# Nanobody replacements against a Pseudomonas DNA-binding response regulator

The target was a DNA-binding response regulator from an unclassified Pseudomonas, possibly a single domain of it.

Target sequence: MQEREHTRKRPGRTTPREFEVLKLVLLGYSNKDIAQQLGISDYTARDHVSALLKKNQVKNRAQLIALHVSGSRKKKLEHPYI

Starting nanobody, numbered sequentially along the chain: QVQLVESGGGLVQAGGSLRLSCAASGRTLSPLVMGWFRQAPGKEREFVAVVRLRRGTTDYAHSVKGRFTISRDNAKNTVYLQMNSLKPEDTAVYYCAVVSSTELPELKTYWGQGTQVTVSS

Structure prediction before any mutation:
């Protein structure tokens, strides 16, 4: 039974590949570096980064990083991490 | 498992400078990014600066850009925050943080206990 969706107001679920991409973004890798590191195309790396930005409701990579460090949300809502 | 120890806080007059240090110790599975946050009395903790641990790129809150510089010691798990041209509005408890991956596919943020910075006018 999966109850995670209706008991939490969270961004969309991160896939295993998107999680690997998230780690590389936090380490400072560019989309080209991510492509090389993972053995995928530049377009595929960009799509994963874009999906992460969309799922976390942020506009760019810097905001994505700040969100994961600070626990802050882009929108009004309650205060998710702290 | 991970311990963060901040130091370098204190009392300083407006226009002065301070340098904060944050040393990470213990077993860190996969540290990705380190940074500084601050919290003034009655306010929420706010972002100050981060450095990404592989590529060394940095980001700053708008309110501190040009005055604060985050840096890392490659030989140590230590980050620094050089704070110049300090203002009374910079008065806060400053916290160091590190984001690491865990044994599970998830991220965890570790926080230090904080160091007080007080800027008098």
């Amino acid at each position: 039974m999966q109850e995670r969706e209706h008991t939490r107001k969270r961004p969309g679920r991160t896939t295993p590949r998107e999680f690997e991409v998230l780690k590389l973004v936090l380490l400072g890798y560019s989309n080209k570096d991510i492509a090389q590191q993972l053995g995928i195309s530049d377009y595929t790396a960009r799509d994963h980064v874009s999906a992460l930005l969309k799922k976390n409701q942020v506009k760019n990579r810097a905001q994505l990083i700040a969100l994961h460090v600070s626990g802050s949300r882009k929108k009004k809502l309650e205060h998710p991490y702290i | 498992q991970v311990q963060l120890v901040e130091s370098g806080g204190g009392l300083v007059q407006a226009g002065g400078s301070l340098r904060l240090s944050c040393a990470a110790s213990g077993r860190t599975l996969s540290p990705l990014v380190m940074g500084w946050f601050r919290q003034a009395p009655g306010k929420e903790r706010e972002f100050v600066a981060v450095v990404r641990l592989r590529r060394g790129t940095t980001d700053y809150a708008h309110s501190v850009k040009g005055r604060f510089t985050i840096s890392r010691d490659n030989a140590k798990n230590t980050v620094y925050l050089q704070m110049n041209s300090l203002k009374p509005e910079d008065t806060a408890v400053y916290y160091c943080a590190v984001v690491s991956s865990t044994e599970l596919p998830e991220l965890k943020t570790y926080w230090g206990q904080g160091t007080q910075v007080t800027v008098s006018s």

All structures and binding outcomes here were predicted by computation, and none came from an assay.

## The loops facing target K23 and L27

The first design replaced L32→I in CDR1, and predicted binding was reduced. The nanobody's L32 had rested against target K23, L26 and L27, whereas the isoleucine variant could not be placed reliably. Isoleucine is equally hydrophobic but branches closer to the backbone, so shape probably mattered here. The starting sequence remained the current lead.

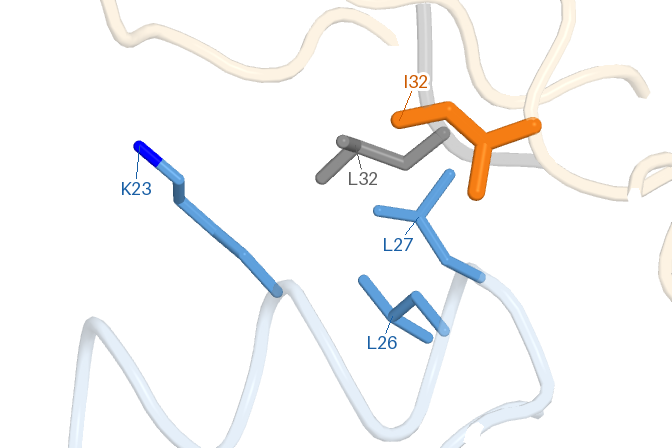
L32→I beside target K23, L26 and L27, with the old side chain gray, the new one orange and target residues blue. Only one of the repeated predictions is pictured each time, with dashes for its possible hydrogen bonds; the text goes by what most predictions agree on, which may be fewer bonds.

Pairing P31→I in CDR1 with L53→R in CDR2 left predicted binding about unchanged. Both original residues were peripheral, with P31 grazing target L27 and L53 grazing target L26 and L27. That might explain the tolerance, but the new complex was too uncertain to interpret. Neither replacement was kept.

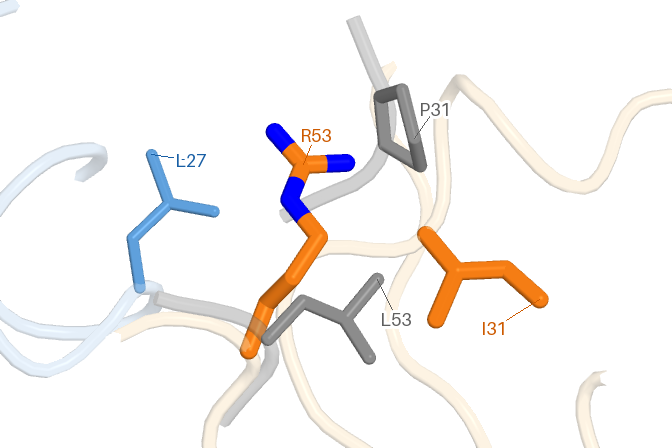
P31→I and L53→R near target L27.

With S101→D in CDR3, predicted affinity stayed about level. The serine had only brushed target K23, and the negatively charged aspartate formed a salt bridge with it. Meanwhile, nanobody P105 lost its packing against target F19, and nanobody L107 came away from target L26 and H68. Those losses may have offset the new charge pair, and the current lead stood.

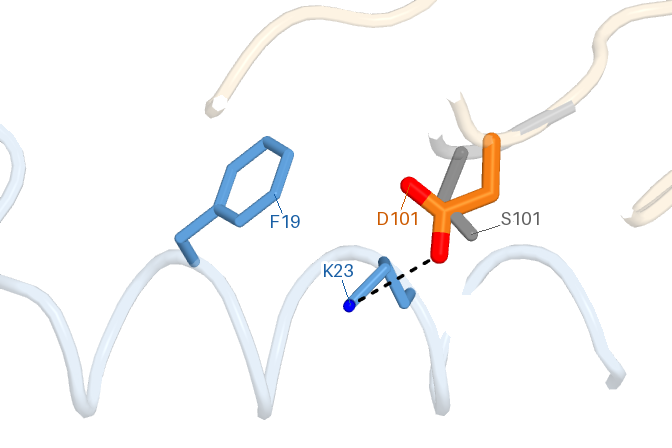
S101→D with target F19 and K23.

## CDR2 at target L27 and G28

The replacement R52→S in CDR2 improved predicted binding. Arginine had lain across target L26, L27, G28 and I65, while serine sat against L27 and hydrogen-bonded to its backbone. The nanobody shifted, gaining a hydrogen bond from its T57 to the backbone of target G28 and packing between framework W111 and target V69. A small polar side chain probably let the loop settle against the exposed target backbone. This design became the current lead.

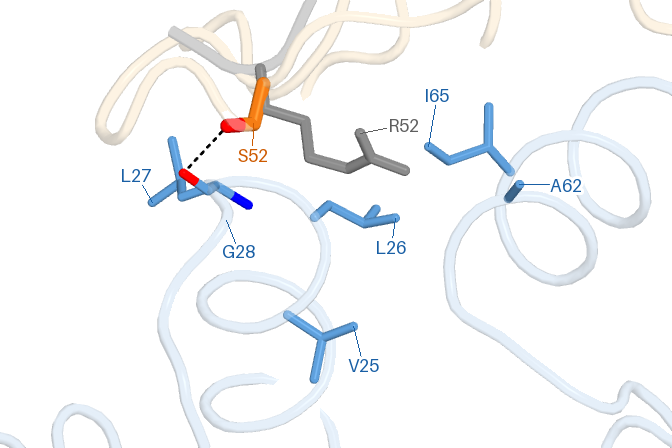
R52→S among target L26, L27, G28 and I65.

Predicted affinity fell when the same position was changed again, S52→N. No dependable structure showed whether asparagine preserved the hydrogen bond to target L27. It is polar too, but its larger amide may have fitted poorly where a hydroxyl sufficed. Serine was retained.

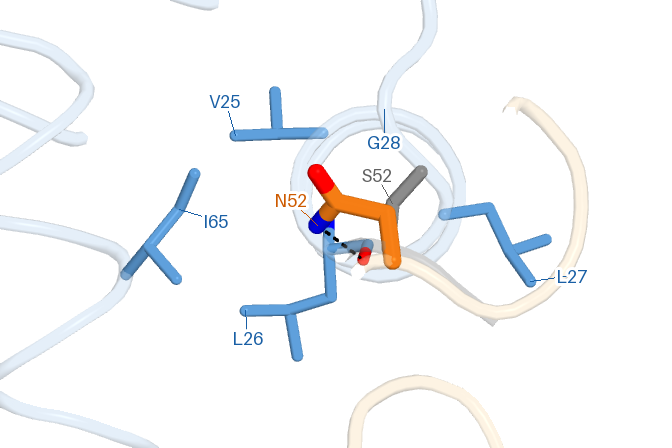
S52→N beside target L26, L27 and G28.

## CDR3 and CDR1 against the target helices

The modelled interaction got weaker with S101→F in CDR3, and the replacement was dropped. Serine had made marginal contact with target K23, and the variant gave no trustworthy arrangement. A bulky aromatic ring may have been hard to accommodate beside the lysine, though there were no contacts to confirm this.

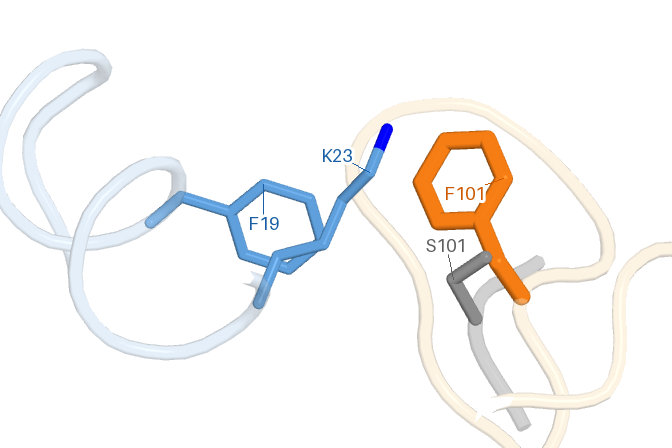
S101→F near target F19 and K23.

Two CDR3 replacements, V99→L and K108→R, came next, and predicted affinity rose. Valine had scarcely reached target L26, but in a shifted complex leucine packed against target L26, H68 and V69. Nanobody K108 had no consistent partner, and the arginine lay near target R73, a potentially repulsive pairing. Fuller hydrophobic packing at position 99 seemed the likelier explanation, but the effects were not separated. Both replacements entered the current lead.

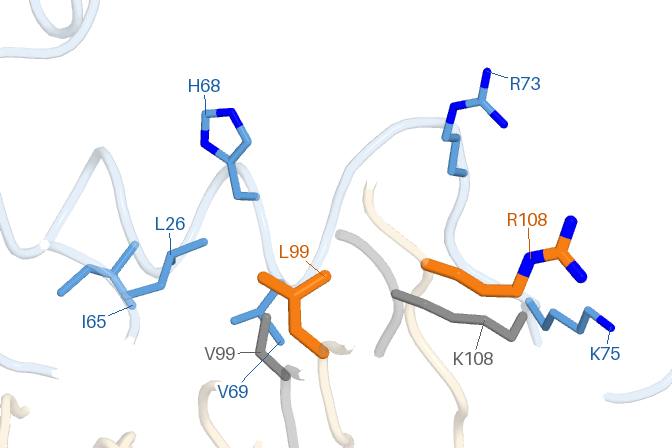
V99→L and K108→R with target L26, H68, V69 and R73.

Predicted affinity was higher with V33→A in CDR1. Valine had pressed on target L26, whereas alanine only skimmed target L26, I65 and V69. As the nanobody repositioned, its V50 gained packing against target A66 and V69, and its T57 traded the hydrogen bond to target G28 for packing on target A62. Removing bulk apparently helped neighbouring residues seat against the helix. Alanine was carried forward.

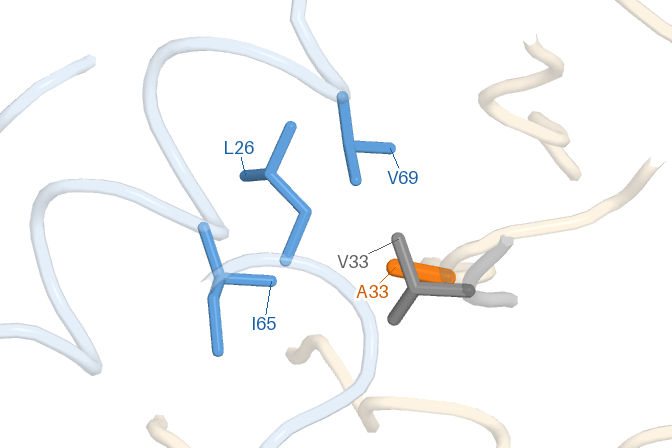
V33→A facing target L26, I65 and V69.

The CDR3 replacement P105→F made no appreciable difference to predicted binding. Phenylalanine kept proline's contact with target F19 and also reached target P16, while nanobody L107 gained packing on target L26. The contacts did not explain why this extra hydrophobic coverage brought no benefit. The current lead kept proline.

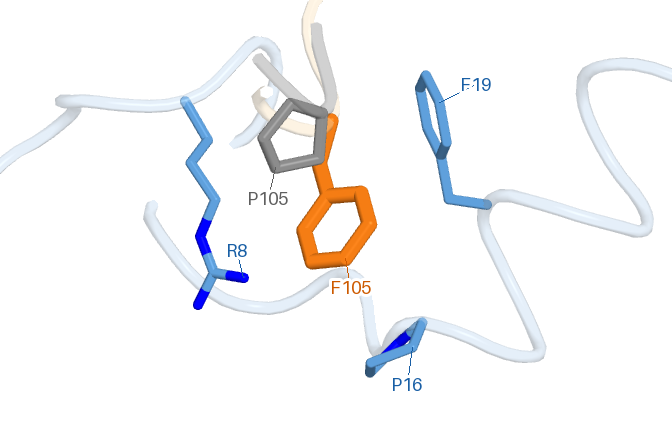
P105→F with target P16 and F19, the old binder laid onto the new pose.

A design combining R55→N in CDR2 with L107→Y in CDR3 had much lower predicted affinity. Nanobody R55 had made a backbone-to-backbone hydrogen bond with target L27, leaned on target G28 and Y29, and formed a salt bridge with target D33. Nanobody L107 had nestled against target F19 and L22. The variant's placement was uncertain, so the lost charge, the larger ring or both could have been responsible. The pair was discarded.

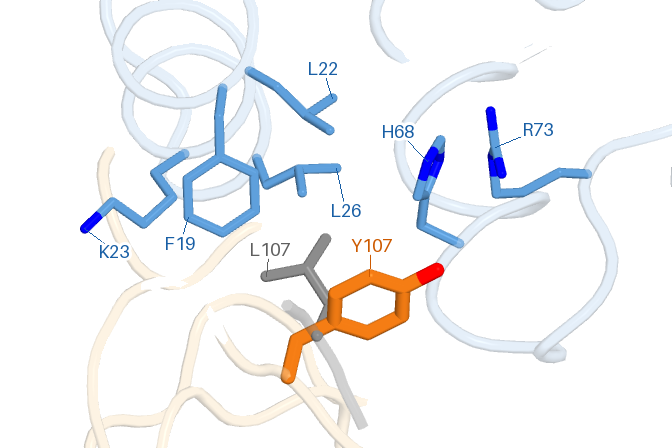
L107→Y near target F19 and L22, the variant laid onto the earlier design's pose.

Together, G35→R in CDR1 and S101→L in CDR3 greatly reduced predicted binding. The glycine had lightly touched target V69, and the serine target K23. In the variant the nanobody sat differently, with its R35 hydrogen-bonded to the backbone of target G28 and its L101 against target A62 and A66. A long, charged side chain in place of glycine may have been incompatible with the earlier fit, although leucine could also have contributed. Neither was adopted.

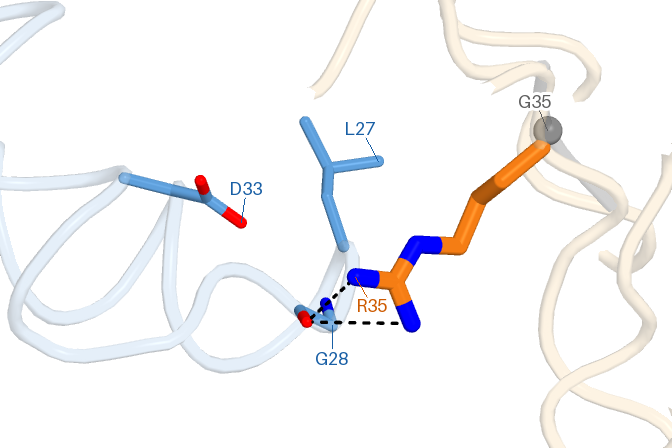
G35→R with target L27, G28 and D33, the old binder laid onto the new pose.

Predicted binding was essentially unchanged by S101→P. Like serine, proline made only glancing contact with target K23, which suggested that the serine hydroxyl contributed little and that a compact residue was tolerated. The current lead stayed as it was.

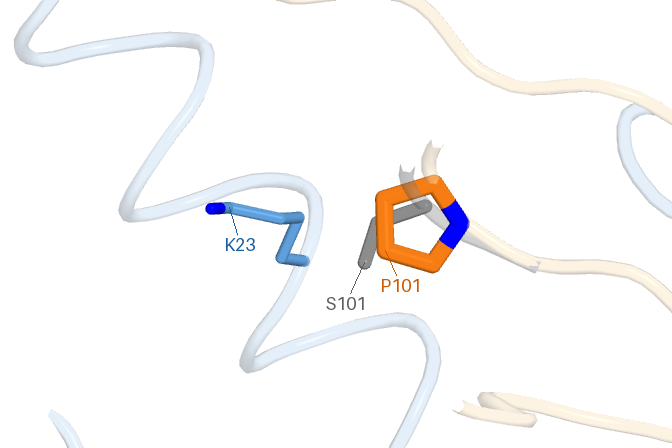
S101→P beside target K23, the old binder laid onto the new pose.

## The CDR2 turn and the flanks of CDR3

The next design combined R55→G in CDR2 with L99→V and S101→D in CDR3, and the modelled interaction got stronger. Glycine kept the backbone hydrogen bond with target L27, while giving up arginine's packing on target G28 and Y29 and its salt bridge to target D33. Valine reached target L26, H68 and V69 as leucine had, and aspartate lay against target K23 in a salt bridge. Nanobody L107 also gained contact with target K23, and nanobody T109 packed against target G71 and hydrogen-bonded to its backbone.

Aspartate alone had made little difference in the starting sequence, so any benefit from it probably depended on its surroundings. Glycine's flexibility may also have eased the CDR2 turn, but no single replacement could be credited. All three passed into the current lead.

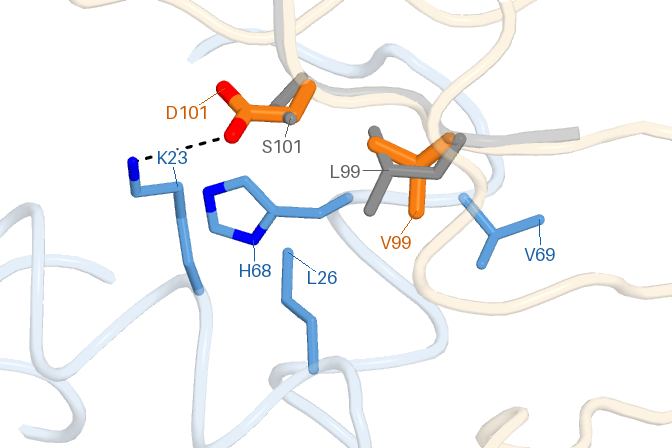
L99→V and S101→D with target K23, L26, H68 and V69.

Predicted affinity fell sharply with R54→L in CDR2 plus E106→Y and T109→Y in CDR3. Leucine preserved arginine's contacts with target L27 and Y29, and position 106 still only grazed target F19. The clearest change was at 109, where threonine had hydrogen-bonded to the backbone of target H68, V69 and G71, and tyrosine instead rested against target H6 and H68. Nanobody L107 also lost contact with target L22. Losing the short hydroxyl side chain's bonds was a plausible cause, though not an isolated one, and the design was set aside.

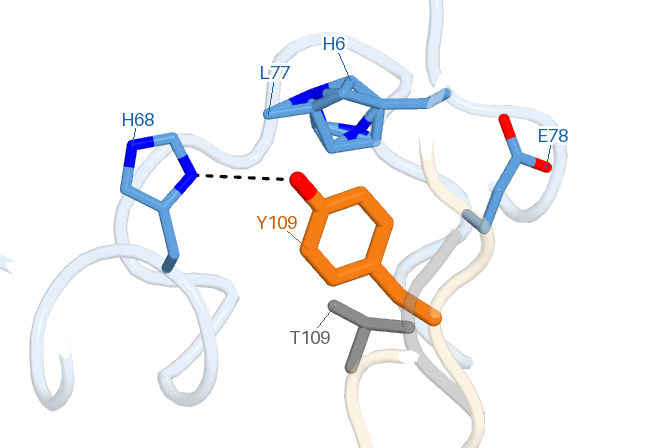
T109→Y with target H6 and H68, the old binder laid onto the new pose.

Making R54→I in CDR2 alongside L107→W in CDR3 was expected to hurt binding badly. Isoleucine retained the backbone hydrogen bond to target L27 and the packing on target L27 and Y29. Tryptophan covered target F19, L22 and K23 as leucine had and extended to target L26 and H68, while nanobody V99 lost contact with target L26. The large ring may have crowded its neighbour, or the arginine may have mattered in a way the contacts did not show. The current lead was retained.

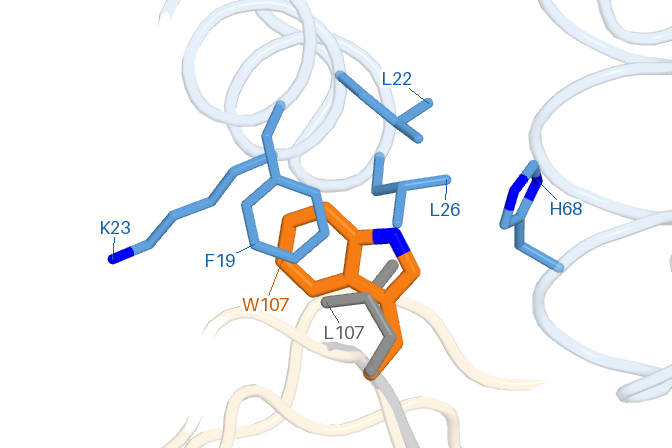
L107→W against target F19, L22, K23, L26 and H68.

With L53→I and R54→P in CDR2 and V99→A in CDR3, the modelled interaction got much weaker. Position 53 remained peripheral. Proline, which has no backbone amide hydrogen, lost arginine's backbone bond to target L27 along with the contact to target Y29. Alanine reached target V69 but no longer L26 or H68. Nanobody L107 picked up target L26, and nanobody T109 lost its packing on target G71. Losses in either loop could have explained the result, and none of these replacements was kept.

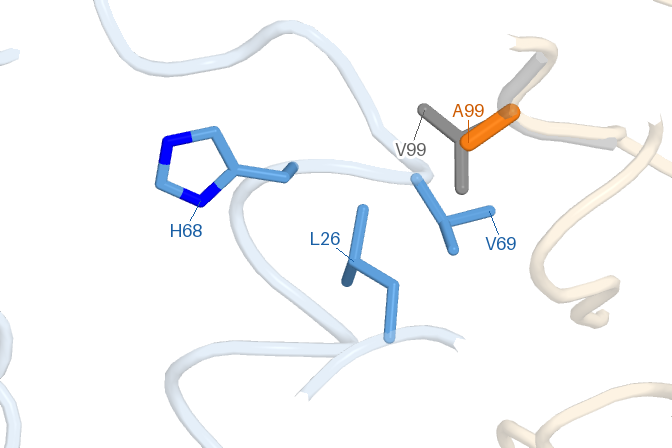
V99→A facing target L26, H68 and V69.

## The hydrophobic surface around target L26 and V69

On its own, V50→W in CDR2 reduced predicted binding severely. Valine had fitted against target I65, A66 and V69. Tryptophan kept target I65 and V69 and hydrogen-bonded to the backbone of target L26, but the complex shifted. Although nanobody F37, S52 and L107 found new contacts, nanobody L32 came off target K23 and L26, and S52 lost its packing on target L27. The ring probably demanded more room than the existing fit allowed, and valine stayed.

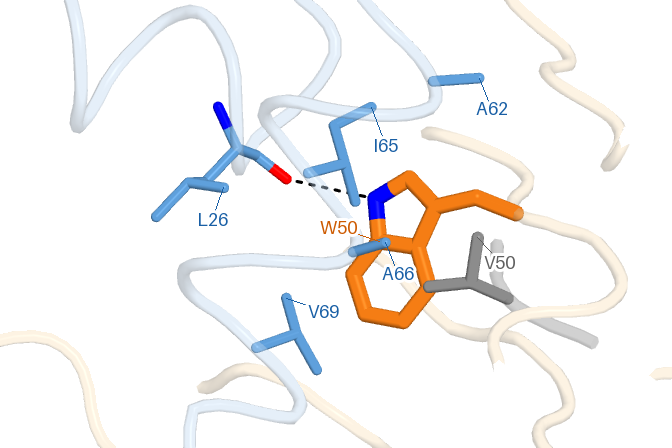
V50→W among target L26, I65, A66 and V69.

Predicted affinity was far lower for L32→F in CDR1 combined with S52→L in CDR2. The original leucine had contacted target K23, L26 and L27, and the serine had hydrogen-bonded to the backbone of target L27. The variant had no reliable binding geometry and was not kept. Both replacements added bulk and one removed a hydroxyl, so either could have interfered, consistent with the earlier single replacements at these positions.

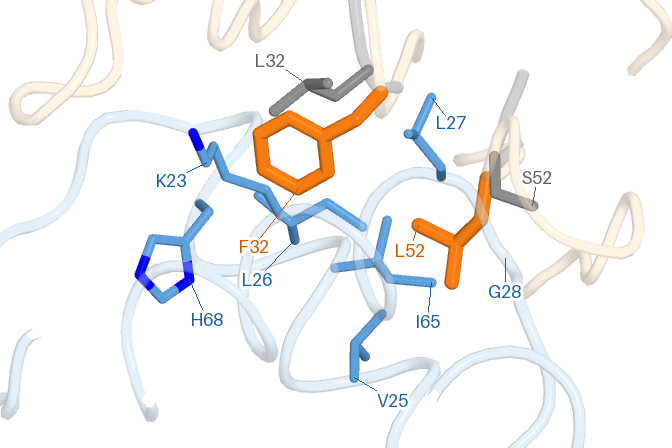
L32→F and S52→L near target K23, L26 and L27, the variant laid onto the earlier design's pose.

Replacing V99→P in CDR3 made predicted affinity fall steeply. Of valine's target partners L26, H68 and V69, proline held only V69. The nanobody moved, and its L53, L107 and T109 gained contacts. However, its S52 lost packing on target L27, its G55 lost the backbone bond to that residue, and its D101 no longer packed against target K23. Proline's constrained backbone may have disturbed the seating of both loops, and the replacement was rejected.

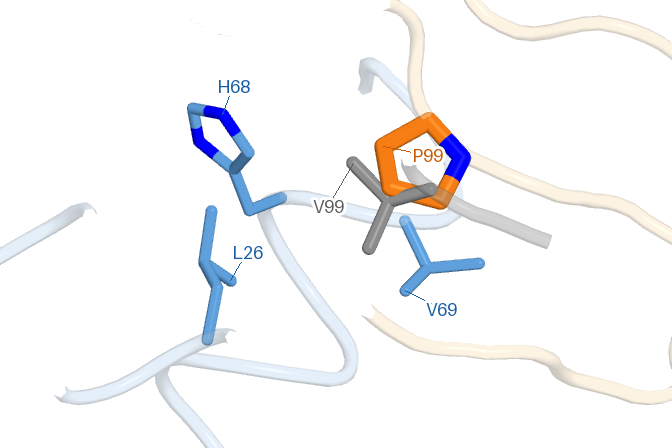
V99→P with target L26, H68 and V69.

## The whole interface

The best design overall was the lead produced by R55→G, L99→V and S101→D. It differed from the start by V33→A, R52→S, R55→G, S101→D and K108→R, position 99 having returned to valine. Its predicted binding was greatly improved over the starting nanobody, and its interface was modelled with confidence.

Final sequence: QVQLVESGGGLVQAGGSLRLSCAASGRTLSPLAMGWFRQAPGKEREFVAVVSLRGGTTDYAHSVKGRFTISRDNAKNTVYLQMNSLKPEDTAVYYCAVVSDTELPELRTYWGQGTQVTVSS

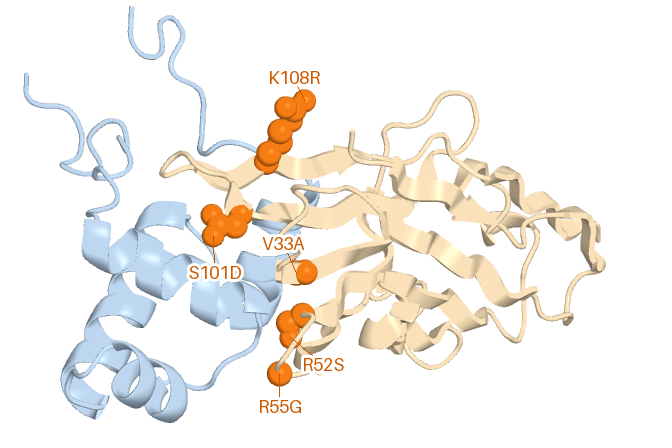
The final complex, with the target pale blue, the nanobody pale orange and side chains that differ from the start as orange spheres.

The predictions favored moderately sized aliphatic side chains against the target's hydrophobic helices. Nanobody L32 covered target K23, L26 and L27, and nanobody V50 met target I65, A66 and V69. Valine or leucine at 99 reached target L26, H68 and V69, while nanobody L107 lay on target F19, L22 and K23. Framework F37, F47 and W111 extended this surface around target A66, V69 and S70. The clearest individual gains came from smaller residues, alanine at 33 and serine at 52.

Around that core, the predictions favored hydrogen bonds to the target backbone: from nanobody S52 and the main chain at 54 and 55 to target L27, and from nanobody T109 to target H68, V69 and G71. Glycine at 55 and an aspartate at 101 paired with target K23 were favored as part of a combination.

They disfavored isoleucine at nanobody position 32, tryptophan at 50, the larger residues tried at 52, proline at 99 and phenylalanine at 101. Designs that replaced nanobody G35 or R54, or put aromatic rings at 107 or 109, also had much lower predicted affinity, though always alongside other changes. Overall, the predictions favored compact side chains that let the loops seat together over large ones that added contacts locally.